Biochemist: The target is the SsrA-binding protein of Mycoplasma mobile, and the binder is a 66-residue minibinder.

Target sequence: MKIIIKNKDAFFNYEILEKYKAGLILKGWEVKSIRENKVQLKGAFITFKNDEAYITNMHISQYMSVKGNELEPRKLLLNKHEIRHIQDKKNRNSLAVIPLNLFWDNNYIKLEIALAKGKTKADKRHRILEKDVRKHLKKITY

Starting binder: ESEFDRAFKEHLRLMNEFDDFWQRSDDGDEERVKRTRRRMNRLVNRALDEIYRAREKEEAEEAEEQ

Backbone model:
Amino acid sequence: MKIIIKNKDAFFNYEILEKYKAGLILKGWEVKSIRENKVQLKGAFITFKNDEAYITNMHISQYMSVKGNELEPRKLLLNKHEIRHIQDKKNRNSLAVIPLNLFWDNNYIKLEIALAKGKTKADKRHRILEKDVRKHLKKITY
Amino acid sequence: ESEFDRAFKEHLRLMNEFDDFWQRSDDGDEERVKRTRRRMNRLVNRALDEIYRAREKEEAEEAEEQ
């Protein structure tokens, strides 16, 4: 398993609750572009239609001049149980579903996705306390 | 409420609007759906850029307090 790209800011912005590995339905030009590292996960998220999951806002650079296809929602391959579970939890708990990384699994490109929520009030308070401690320590040592 | 918190909330709101649009979209009006999807993607990306800008601004201000 080899990572192609990480969505680093997912871990900064979200508390990760559950993770899943999904296949992707990709066209030949998309696979070629991904092999050339012409793919971005920044801002991508998972949407649902007709009990199928899609990755949306994942940019794969065009190598032919076809407008609109670079950000086309792309179908994910997940078990029906997983799709139902993710949708149910997302809707009941107001969660986001976001990509974490794109990776090679043998000869196939796969996506790790997560059920996630915004960081908690405790996370914000912890960061504030760390800031105050750093300032205090700096005064002592300097 | 911080500038980061406002930007994050707007980003989340726009992702939810996209998901609602996608669920209701009709394949019979393919070009209108594509235009709307592209427009909504741009709004989502703009909101995300504002999150990064707010975070960088806060980090720069903290560094200058030294």

Where does the binder sit?

Structural biologist: Its two helices lie across the target's strands around F45 and T47. One end reaches target K49 and P73, and the other a helix carrying D9, F12 and N13. All structures and binding effects here are computed estimates, untested by experiment.

Biochemist: Each round builds on the best design so far, the baseline. Assume M15F is introduced. Is binding predicted to drop?

Structural biologist: Yes, it's predicted to drop. Binder M15, in the first helix, rests against target F45. With phenylalanine the binder can't be placed reliably, perhaps because a rigid ring fits less well than a flexible chain.

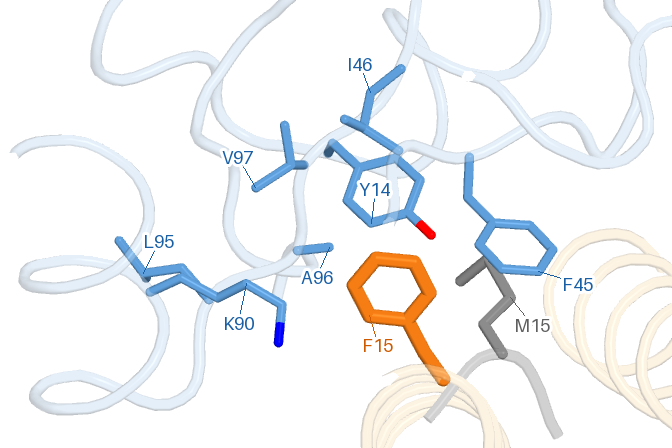
M15F near target F45 and A96, with the old side chain gray, the new one orange and target residues blue. These views use one predicted model apiece and draw its polar contacts as dashes; the description keeps to bonds found in a majority of the models.

Biochemist: True or false: D19G changes binding very little.

Structural biologist: True, as predicted. Binder D19 touches target T47, hydrogen-bonds to the F48 backbone and forms a salt bridge with K90. Glycine only grazes T47, and binder W22 loses some packing. New contacts may compensate: binder L12 meets target Y14, and W22 gains a backbone hydrogen bond with target K49. The baseline stays.

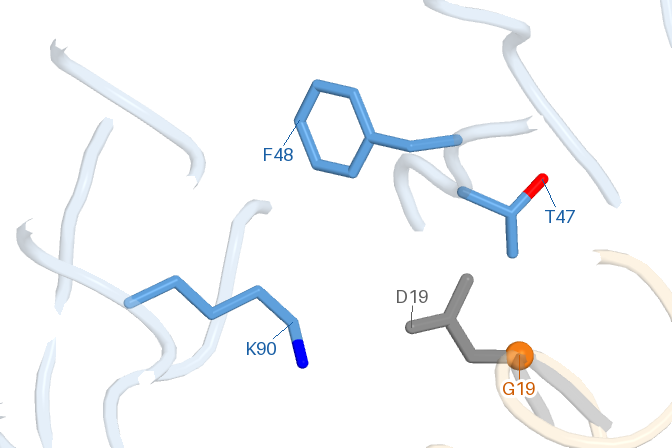
D19G beside target T47, F48 and K90.

Biochemist: Is the Q23T variant better, worse or the same?

Structural biologist: Predicted to be worse. Binder Q23 only brushes target F48 and K49, and the variant has no dependable placement, so contacts don't explain it. Threonine's branched side chain may suit the first helix poorly.

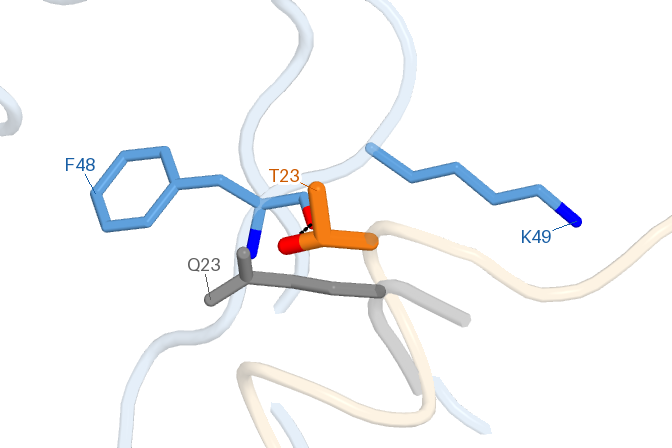
Q23T near target F48 and K49.

Biochemist: Your verdict on R55H+E62Q+Q66D: a help, a hindrance or neither?

Structural biologist: A predicted hindrance. Binder R55, in the second helix, pairs with target D9 and leans on F12, while binder E62 and Q66 make no lasting contact. The variant's position is uncertain. Losing the salt bridge is a plausible cause, but the mutations aren't separated.

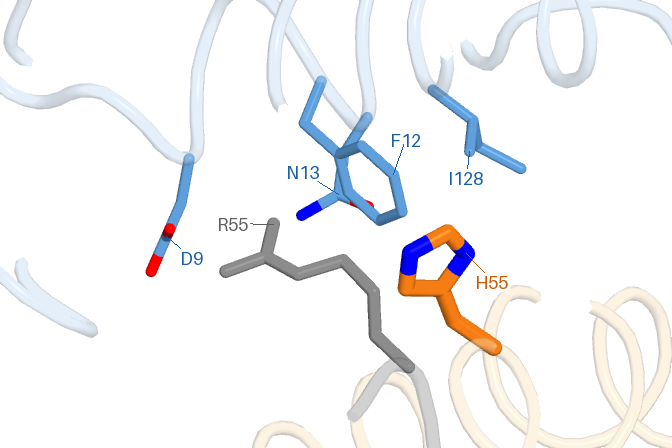
R55H with target D9, F12 and N13.

Biochemist: Quick question: does Y52N make it bind better?

Structural biologist: Yes, predicted binding rises sharply, and this becomes the baseline. Binder Y52, in the second helix, hydrogen-bonds to target D9 and lies against D9 and K42. Asparagine bonds to both D9 and N13. Binder F4 and I51 also reach target N13, and binder F8 reaches target K117, though binder D27 loses its salt bridge with target K49. The short amide may let this end settle closer.

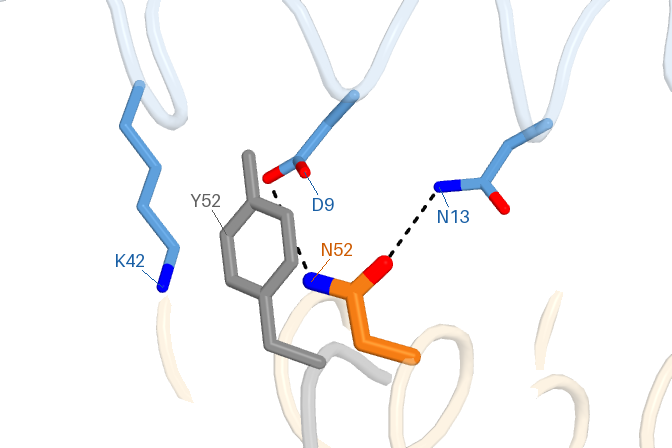
Y52N among target D9, N13 and K42.

Biochemist: Suppose M15Y goes in. Is binding expected to fall?

Structural biologist: Yes, it's expected to fall steeply. Methionine's contact with target F45 gives way to an unresolved binding arrangement. As with phenylalanine, the ring may be too bulky.

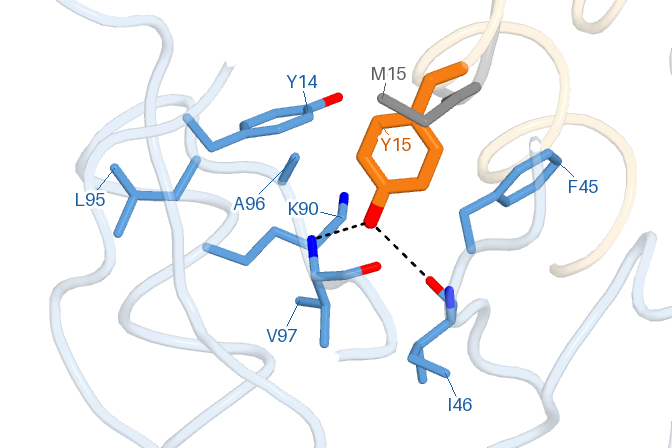
M15Y near target Y14, F45 and A96.

Biochemist: True or false: D19S makes little difference.

Structural biologist: False; predicted binding deteriorates. Serine loses aspartate's links to target F48 and K90. Binder D27 regains target K49, but binder R37 and R55 sit near like charges, target K49 and K131. Since glycine loses the same links without a penalty, that repulsion may be the difference.

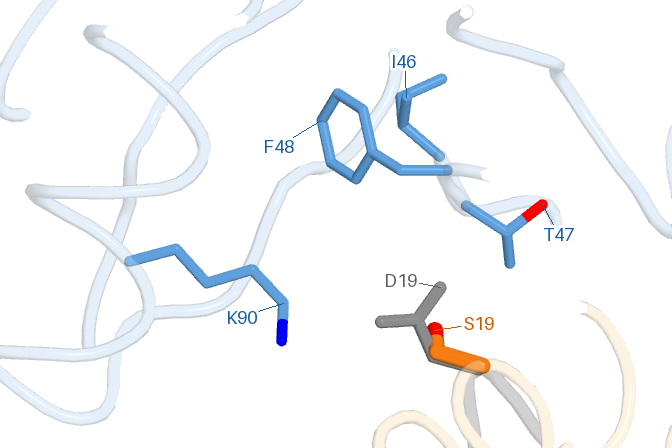
D19S beside target T47, F48 and K90.

Biochemist: Is E1Y+L12F+E58Y better, worse or the same as the baseline?

Structural biologist: Far worse in the prediction, with no trustworthy placement. In the baseline, binder E1 has no steady partner, L12 nestles against target S94 and A96, and binder E58 pairs with target K124. Crowding at position 12 or the lost charge at 58 could each contribute.

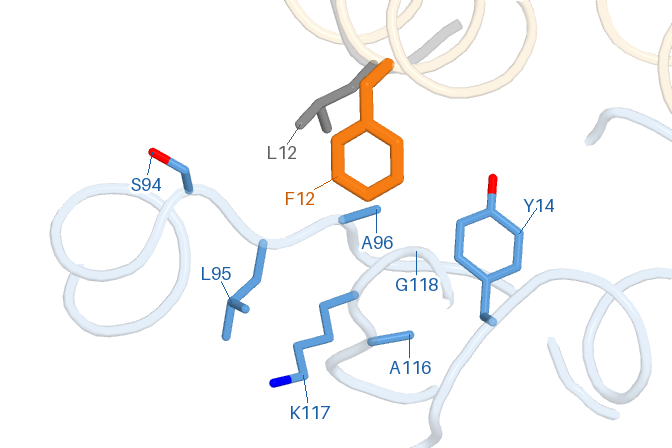
L12F near target Y14, S94 and A96.

Biochemist: Is E62W a help, a hindrance or neither?

Structural biologist: A predicted help, and it's carried forward. Near the end of the second helix, binder E62 touches only target I128. Tryptophan spreads across K124, R125 and I128, and binder E59 also meets I128. Lysine and arginine have long nonpolar stems, which may offer the ring a surface.

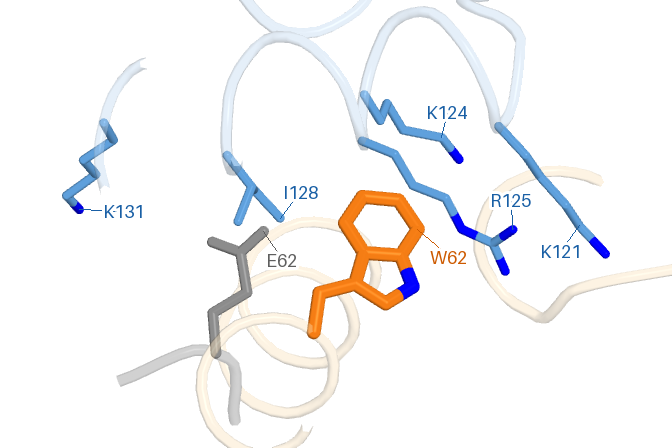
E62W with target K124, R125 and I128.

Biochemist: Does L48Q+N52L+W62S improve binding?

Structural biologist: No, it's predicted to bind far worse, and no clear docking emerges. The mutations remove the leucine against target K42, the amide bonded to target D9 and N13, and the ring over target K124, R125 and I128. I can't apportion the loss among them.

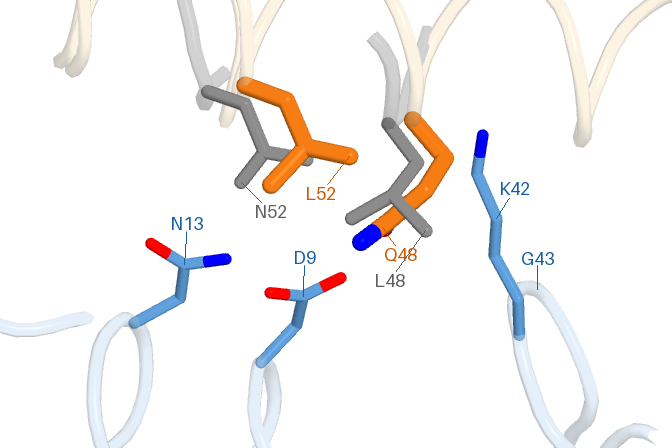
N52L and L48Q near target D9, N13 and K42.

Biochemist: Assume F8R is introduced. Does predicted binding drop?

Structural biologist: Yes, it's predicted to drop. Binder F8, early in the first helix, lies against target Y14, K117 and G118. Arginine keeps Y14 and G118 but loses K117, and binder F4 leaves target N13. Contacts gained elsewhere, including a salt bridge from binder R37 to target E72, apparently can't replace the ring's fit.

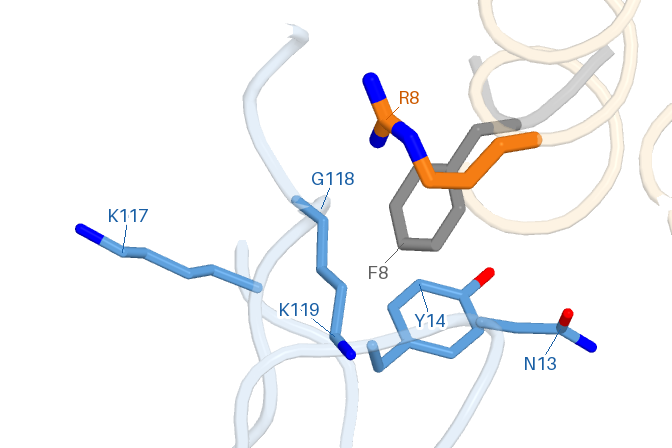
F8R beside target Y14, K117 and G118.

Biochemist: True or false: Q23S+R37M+W62E changes binding very little.

Structural biologist: False; predicted binding improves, giving a new baseline. Binder S23 skims target F48 and K49 as glutamine does, and binder M37 keeps arginine's contact with target P73. The restored E62 hardly reaches target I128, and binder F18 loses target T47, so contacts don't explain the gain. Removing R37's charge near a lysine-rich target might help, but no mutation can be credited alone.

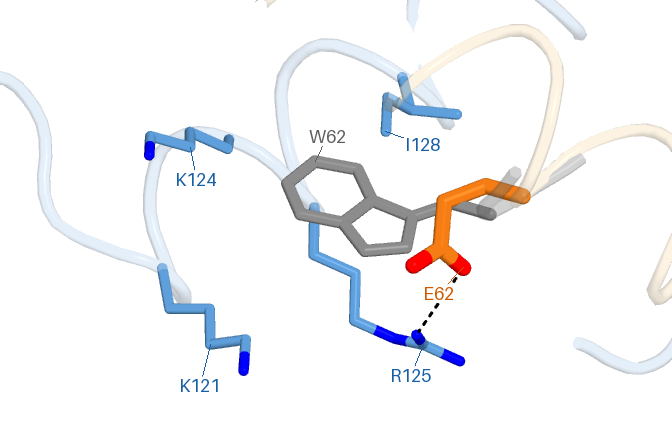
W62E with target K124, R125 and I128.

Biochemist: Is K34R better, worse or the same?

Structural biologist: The same, by prediction, so K34 stays. Either side chain on the second helix merely grazes target N69. Binder S2 and E58 pick up target K121, without evident benefit.

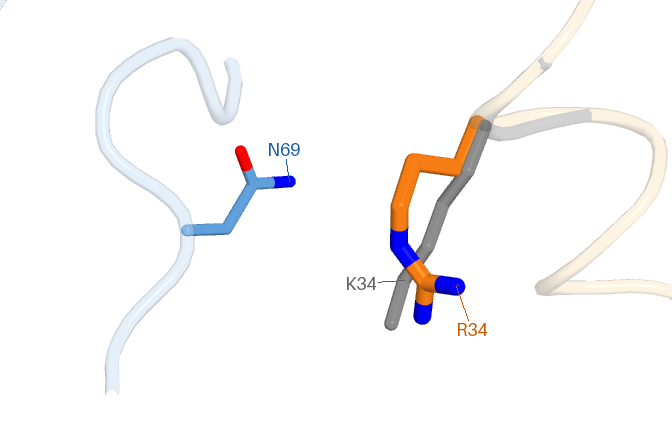
K34R near target N69.

Biochemist: What's your verdict on F4H?

Structural biologist: Probably a hindrance, though the prediction leaves doubt. Binder F4, near the start of the first helix, rests on target N13 and K124, whereas histidine just brushes K119. Binder N52 also loses its bond to target D9. The smaller, more polar ring may cover this patch less well.

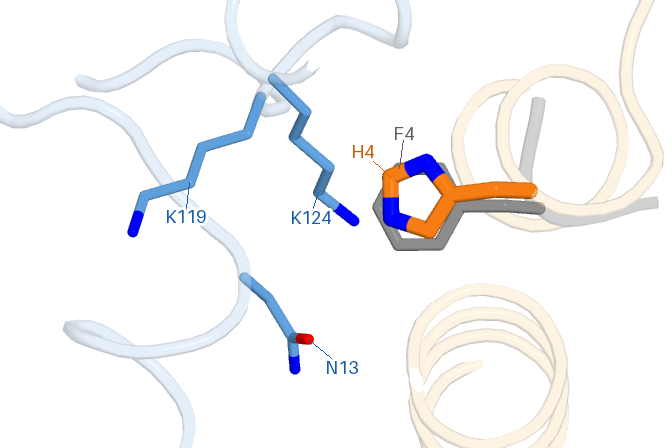
F4H among target N13, K119 and K124.

Biochemist: Quickly, does D26Y make it bind better?

Structural biologist: No, predicted binding stays about level, and it isn't kept. Binder D26, at the end of the first helix, has no steady partner, and tyrosine scarcely meets target K49. Distant changes may cancel: binder E58 gains target R127, for example, while binder F8 loses target K117.

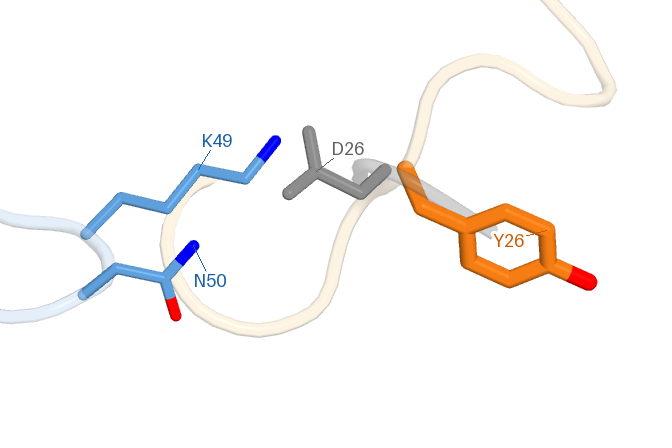
D26Y near target K49 and N50.

Biochemist: Suppose F8D is introduced. Is binding expected to weaken?

Structural biologist: Yes, it's expected to weaken. Of phenylalanine's contacts with target Y14, K117 and G118, aspartate retains only a faint touch on G118. Binder F4 and I51 also leave target N13. With either charge faring worse here, nonpolar packing seems to be what counts.

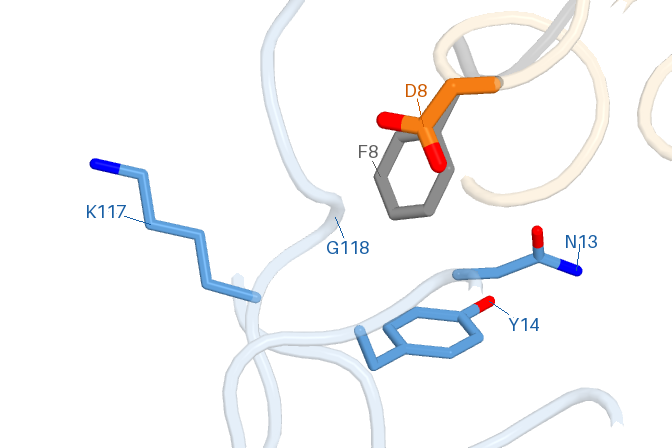
F8D beside target Y14, K117 and G118.

Biochemist: True or false: W22E leaves binding much as it is.

Structural biologist: False; predicted binding deteriorates badly. From the first helix, binder W22 spans target T47, F48, K49, Y54 and P73. With glutamate there is no convincing bound arrangement, presumably because a small charged group can't cover that broad surface.

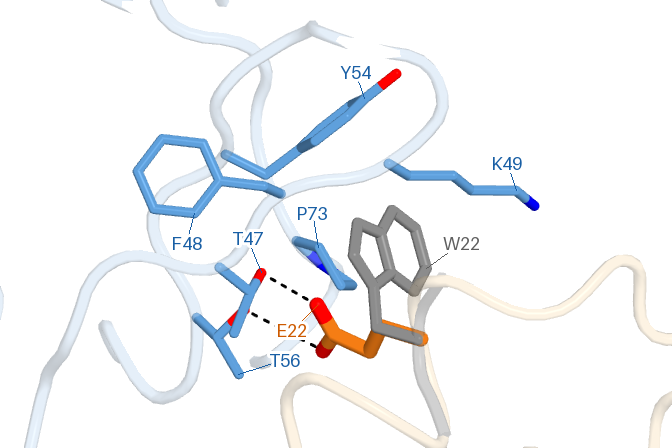
W22E with target T47, F48, K49, Y54 and P73.

Biochemist: Is M15W better, worse or the same?

Structural biologist: Predicted to be far worse. Tryptophan keeps methionine's contact with target F45 and adds A96 and I98. But binder F8, F18 and N41 lose target K117, T56 and N57, respectively. The ring may shift the whole binder, so more local contact needn't mean a better fit.

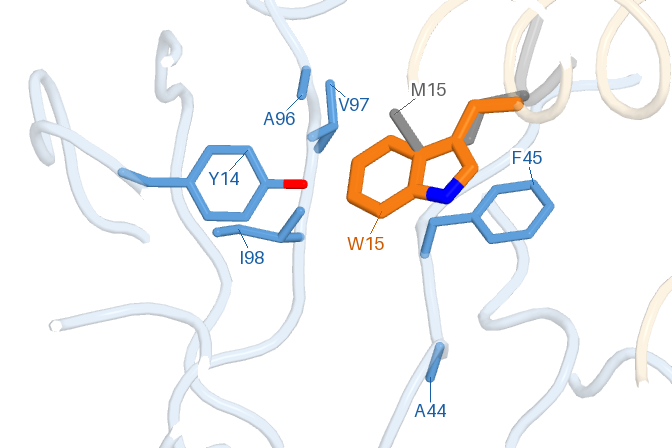
M15W near target F45, A96 and I98.

Biochemist: And F4Y: help, hindrance or neither?

Structural biologist: Neither, really, in the prediction, so F4 stays. Tyrosine trades packing on target N13 and K124 for contact with G118 and hydrogen bonds to the N13 and K119 backbones. Binder D49 and N52 lose their links to target K42 and D9, which may offset that.

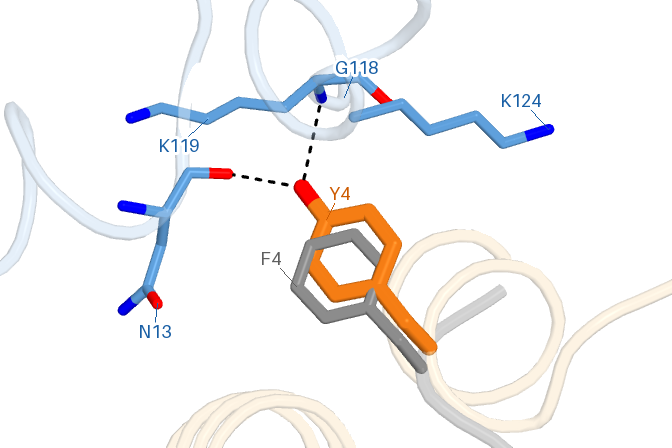
F4Y among target N13, G118, K119 and K124.

Biochemist: Which design is best overall?

Structural biologist: The one carrying Q23S+R37M+Y52N, with position 62 back at glutamate. It is predicted to bind far better than the start, with a confidently modeled interface.

Final sequence: ESEFDRAFKEHLRLMNEFDDFWSRSDDGDEERVKRTMRRMNRLVNRALDEINRAREKEEAEEAEEQ

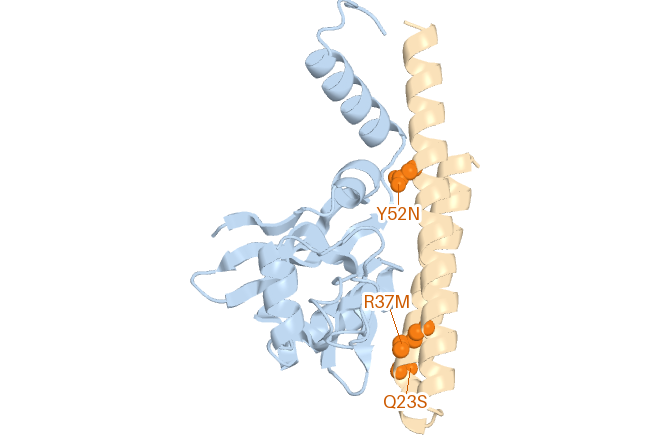
The final complex, with the target pale blue, the binder pale orange and side chains differing from the start as orange spheres.

Biochemist: So what does this target want from a binder?

Structural biologist: The predictions favor a nonpolar face on the first helix: phenylalanine at 8 against target Y14, K117 and G118, flexible methionine at 15 on target F45, and tryptophan at 22 across target T47, Y54 and P73. Position 4 accepts phenylalanine or tyrosine. On the second helix, they favor a short amide at 52, bonding to target D9 and N13. Binder S23 and M37 are favored in combination, while L12, L48 and R55 make contacts whose individual worth is unresolved.

They argue against aromatic rings at binder position 15, charge at 8, glutamate at 22, threonine at 23 and serine at 19, although glycine there matches aspartate. They also favor judging each new contact by what happens to the rest of the interface.